The target is an RNA-binding protein from the archaeal class Thermoprotei. Its binding site combines an exposed strand near the C-terminus with an adjoining hydrophobic surface.

Target sequence: MGGYVLMSIKPGFAEEILSGLKKYELRSFIGGIGSGDLVVLYASSPLKAIVGKFVAGRSWTTSFSDAVRLVREGVLEGVTKRDLEFMAGRKRRLLVIEVLNPARFPRPVSLSEVRRHVPGFRPPMSYYKVRGGLR

Starting minibinder, 73 residues: QKKVKLSPAEKEEYKELFGPDFDPDNVDISLPGEAESGEELSEEQQKLLASVDPKKFLRAMRFLFKHLGLRPQ

The binder pairs its own strand with target Lys129 and Arg131, and lays its third helix across target residues including Tyr4, Leu6, Val109 and Phe121. All structures and binding effects here are computed and await experimental confirmation. Each variant is made from, and compared with, the best design so far, termed the incumbent.

## Glutamate at position 31

L31E replaces a binder loop leucine that packs against target Tyr128. In silico, affinity declines relative to the incumbent, and the variant is dropped. The glutamate only grazes target Ile30, suggesting that a charged side chain cannot stand in for leucine against the aromatic ring.

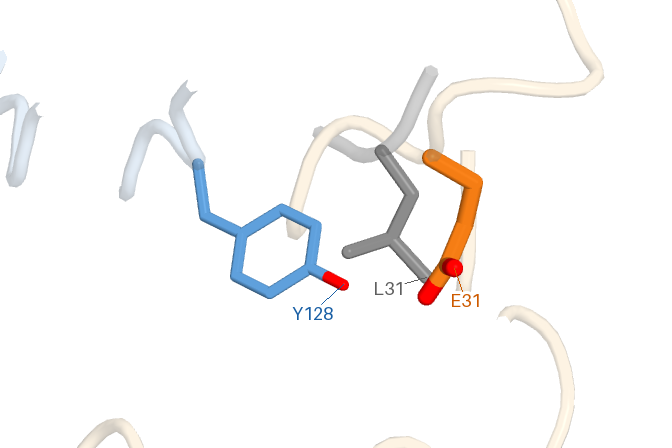
L31E beside target Tyr128, with the old side chain gray, the new one orange and target residues blue. Here and below, any dashes link polar atoms that lie close in one sampled model; only those that persist from model to model count as bonds in the text.

## Leucine at position 26

N26L alters a binder loop asparagine that brushes target Arg131, Gly132 and Gly133. The model expects binding to hold, and the incumbent stays. Leucine packs against target Gly133, but binder Asp23 loses its contact there, so the exchange may bring little net gain.

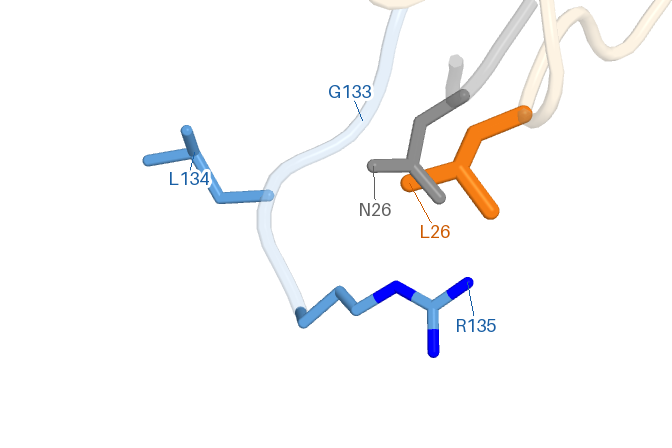
N26L near target Gly133, Leu134 and Arg135.

## Alanine at position 58

L58A shortens a residue in the binder's third helix that rests on target Val130. The replacement is predicted to destabilize binding and is discarded. Alanine makes no lasting target contact, and binder Ile29 also leaves Val130. Binder Phe18 now touches that valine, apparently without making up for the lost hydrophobic bulk.

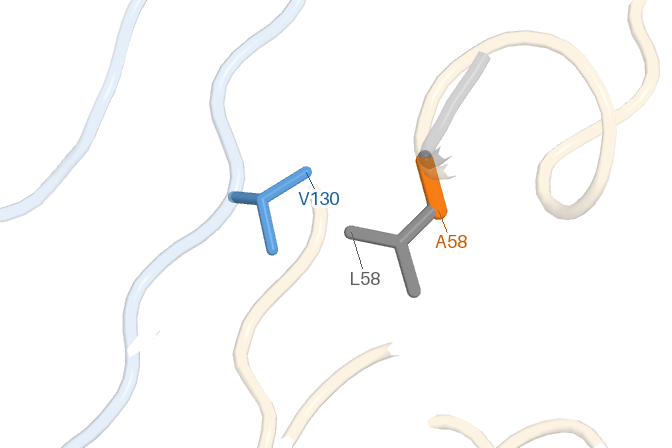
L58A with target Val130.

## Glutamine at position 31

L31Q puts a neutral amide in place of the binder leucine lying against target Tyr128. Were it adopted, the target would be expected to be held more weakly, so leucine remains. Glutamine still packs on the tyrosine. Taken with L31E, this suggests that the position needs nonpolar character as well as contact.

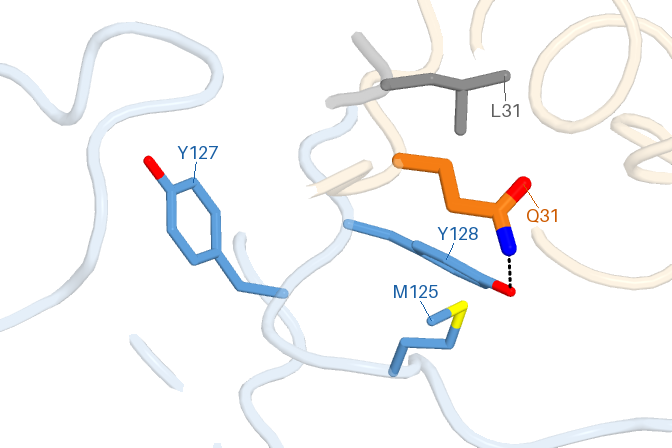
L31Q with target Met125, Tyr127 and Tyr128.

## Alanine at position 36

E36A removes a binder loop glutamate that hydrogen-bonds to the backbone of target Gly32. The prediction classes it as affinity-enhancing, and it becomes the incumbent. Alanine has no steady target contact, but binder Phe22 gains packing on target Arg131, binder Asp23 forms a backbone hydrogen bond with target Gly132, and binder Glu39 meets target Lys91. The benefit is probably indirect, with the binder settling differently once the glutamate is gone.

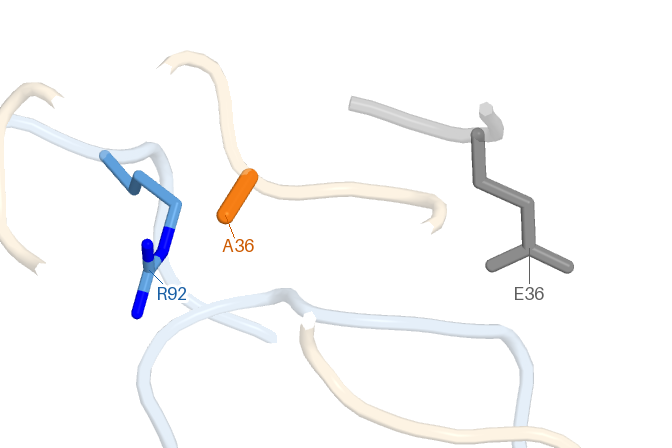
E36A near target Arg92, with the old binder superimposed on the new pose.

## Proline at position 57

F57P replaces a phenylalanine early in the binder's third helix that contacts target Leu6, Phe121, Tyr128 and Val130. The replacement seems binding-neutral in the prediction and is not retained. Proline reaches only Tyr128, but further along the helix, Met61, Phe63 and His67 gain packing on target Val5, Glu113 and Val109, respectively. These contacts may compensate, and proline is often tolerated in a helix's first turn.

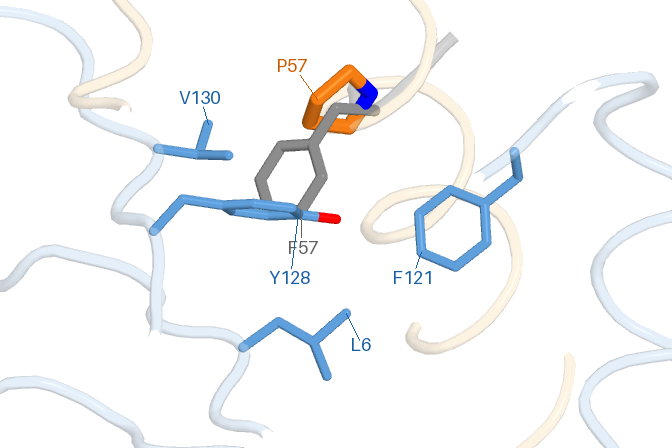
F57P among target Leu6, Phe121, Tyr128 and Val130.

## Position 31 revisited

L31E is now combined with E36A, again replacing the binder leucine on target Tyr128. Computed affinity falls far below the incumbent's, and the variant is dropped. Glutamate makes only glancing contact with target Ile30 and Tyr128, and the Phe22 and Asp23 contacts that the binder gained with E36A disappear. The apparent preference for a nonpolar residue thus holds in both backgrounds.

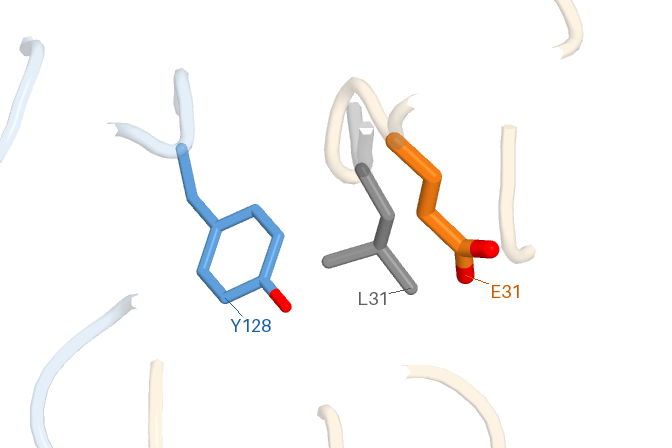
L31E beside target Tyr128.

## Leucine at position 22

F22L changes a binder loop residue that spans target Val130, Arg131 and Gly132. The model expects binding to fall steeply, so phenylalanine stays. Leucine keeps only the Gly132 contact, and binder Asp23 loses its backbone hydrogen bond to that glycine. The broad ring probably both covers the target strand and steadies its own loop.

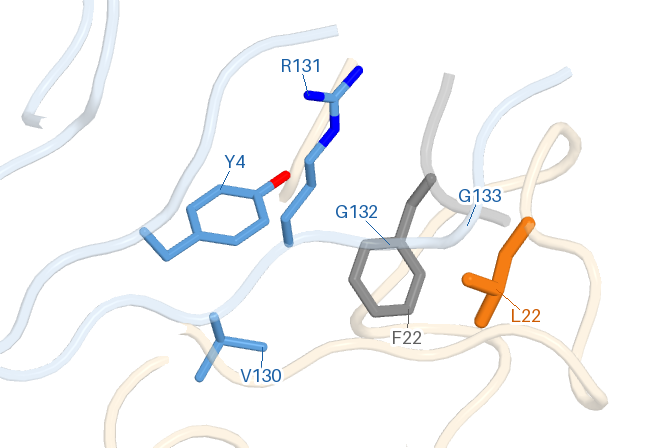
F22L with target Tyr4, Val130, Arg131, Gly132 and Gly133.

## Arginine at position 39

E39R reverses the charge of a binder loop residue that packs against target Lys91. The computed verdict is strong destabilization of binding, and the replacement is rejected. Arginine finds no stable partner on the target. Repulsion from target Lys91 and Arg92 is a plausible cause, since the glutamate forms a salt bridge with Arg92 in the starting design.

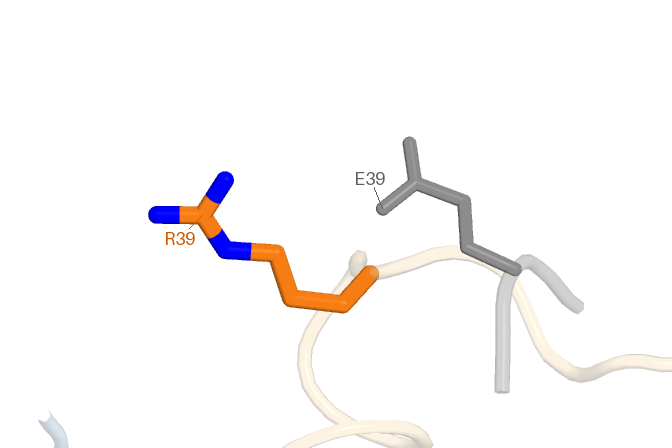
E39R with the old binder superimposed on the new pose and no target residue near enough to be drawn.

## Threonine at position 57

F57T puts a small polar residue where the binder's phenylalanine meets target Leu6, Phe121, Tyr128 and Val130. With it, the target is predicted to be held much more weakly, and the incumbent stands. Like proline, threonine touches only Tyr128, but the added contacts along the helix do not appear. Its hydroxyl group and modest helix propensity may also suit this position poorly.

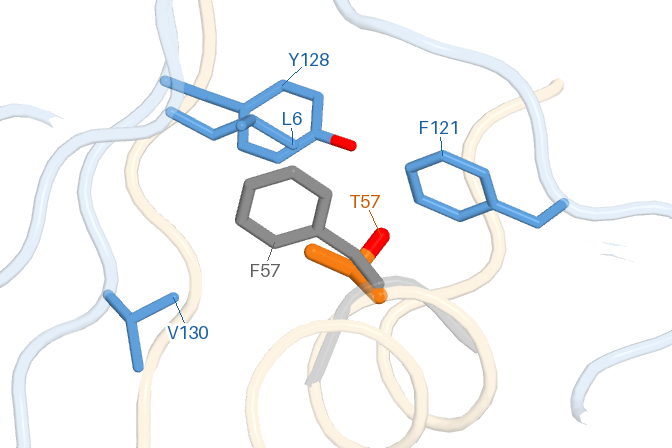
F57T among target Leu6, Phe121, Tyr128 and Val130.

## Valine at position 28

D28V replaces a binder strand aspartate that engages target Arg131 through backbone hydrogen bonding, packing and a salt bridge. It is classed as strongly affinity-enhancing in the prediction and joins E36A in the new incumbent. Valine gives up the salt bridge but keeps the backbone pairing and packing, while binder Gln1 gains a hydrogen bond to Arg131. Valine favors strand geometry far more than aspartate does, which may firm up the pairing.

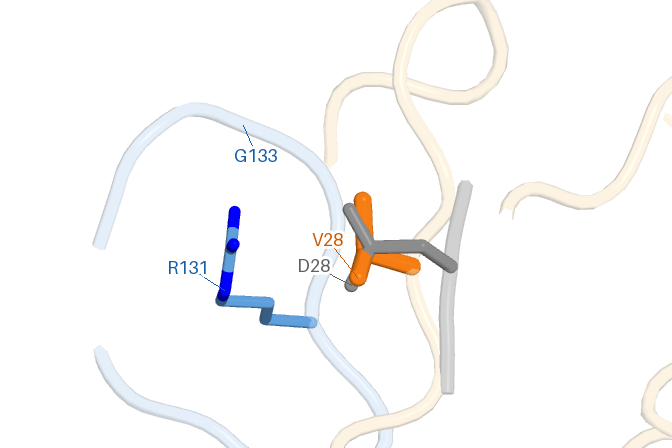
D28V with target Arg131 and Gly133.

## Valine at position 49

L49V trims a leucine in the binder's second helix that touches target Met125 and Tyr128. Predicted binding appears unchanged, and the replacement is not carried forward. Valine keeps Met125 but loses Tyr128, a contact that may be dispensable because other binder residues also cover that ring.

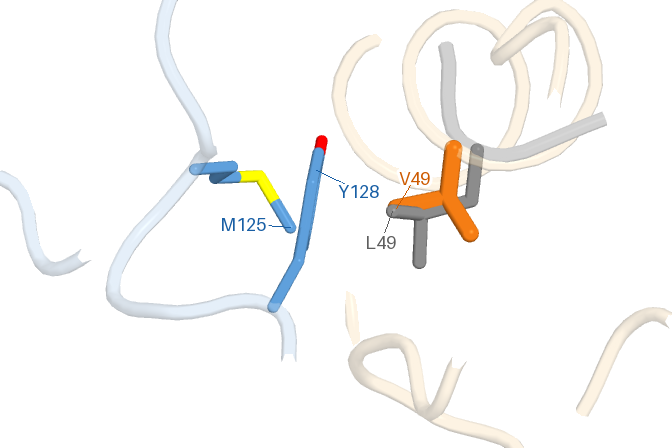
L49V with target Met125 and Tyr128.

## Methionine at position 18

F18M alters a residue in the binder's first helix that packs on target Tyr4 and hydrogen-bonds to it through the backbone. In silico, affinity declines sharply, so phenylalanine is kept. Methionine preserves both interactions, and only the packing of binder Asp23 on target Gly132 is lost, so the contacts hardly explain the drop. A rigid aromatic ring may fit the tyrosine better than a flexible chain.

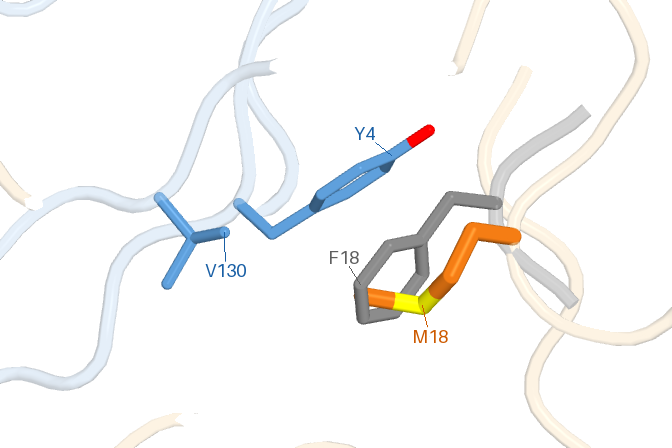
F18M with target Tyr4 and Val130.

## Glutamate at position 28

V28E places an acid where the binder's valine pairs with and packs against target Arg131. The model expects binding to hold, and valine remains. Glutamate keeps both interactions and restores the salt bridge. Negative charge is therefore unlikely to have been aspartate's drawback; its shorter reach or lower strand propensity would fit better.

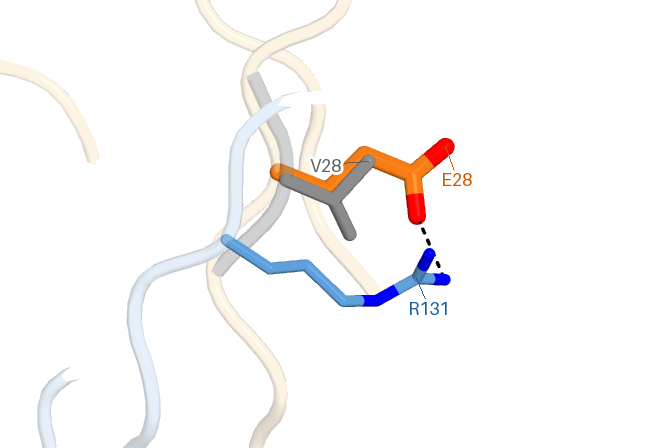
V28E with target Arg131.

## Tyrosine at position 59

R59Y replaces an arginine in the binder's third helix that packs against target Val118. The change is computed to be neutral for binding, leaving the incumbent in place. Tyrosine makes the same contact, suggesting that either large side chain serves and that the positive charge is not essential.

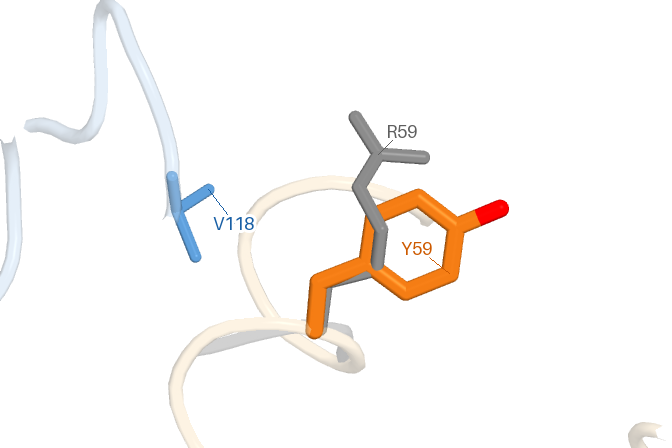
R59Y with target Val118.

## Asparagine at position 57

F57N introduces an amide in place of the binder ring that, in this incumbent, touches target Leu6, Tyr128 and Val130. Should it be adopted, the target is expected to be held far more weakly, so it is set aside. Asparagine packs on Tyr128 and gains a backbone hydrogen bond with it, but loses Leu6 and Val130, while binder Leu31 and Pro32 leave the tyrosine. As with threonine, a small polar residue seems ill suited to this hydrophobic patch.

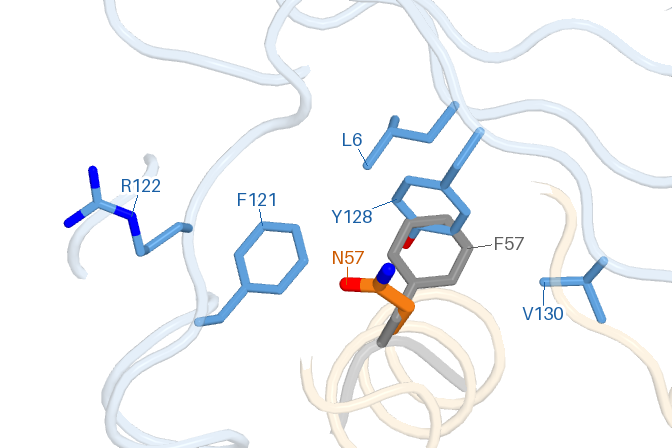
F57N among target Leu6, Phe121, Arg122, Tyr128 and Val130.

## The resulting design and its interface

The best design is D28V+E36A, with a confidently modelled interface and predicted binding far stronger than that of the starting design.

Final sequence: QKKVKLSPAEKEEYKELFGPDFDPDNVVISLPGEAASGEELSEEQQKLLASVDPKKFLRAMRFLFKHLGLRPQ

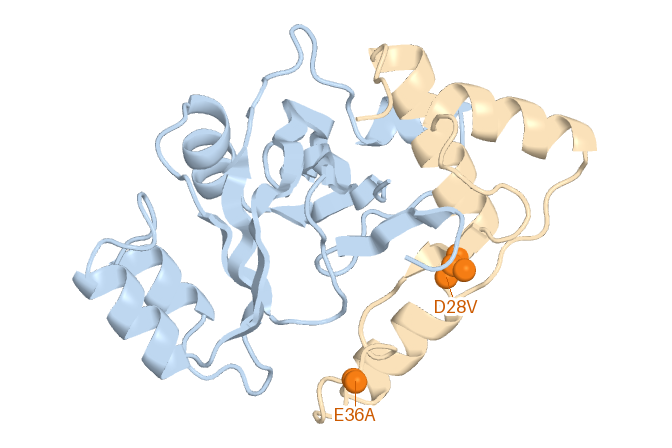
The final complex, with the target pale blue, the binder pale orange and the side chains changed by D28V+E36A as orange spheres.

The predictions favor a binder that pairs with the target's Lys129–Arg131 strand and covers the surrounding surface with hydrophobic side chains. On the binder, they favor phenylalanine at 18 against target Tyr4, phenylalanine at 22 along target Val130 to Gly132, leucine at 31 on target Tyr128, and leucine at 58 on target Val130. Phenylalanine also suits binder position 57, where proline is the only tested alternative that is tolerated. Binder Met61, Phe63, Leu64, Phe65 and Leu68 extend the hydrophobic face, although none is varied here.

Among the remaining binder positions, 28 does better with valine or glutamate than with aspartate, 36 with alanine than with glutamate, and 39 with glutamate than with arginine. Positions 26, 49 and 59 each tolerate the replacement tried. The predictions argue against polar side chains at 31 and 57, against giving up the rings at 18 and 22 or the bulk at 58, and against positive charge facing target Lys91 and Arg92.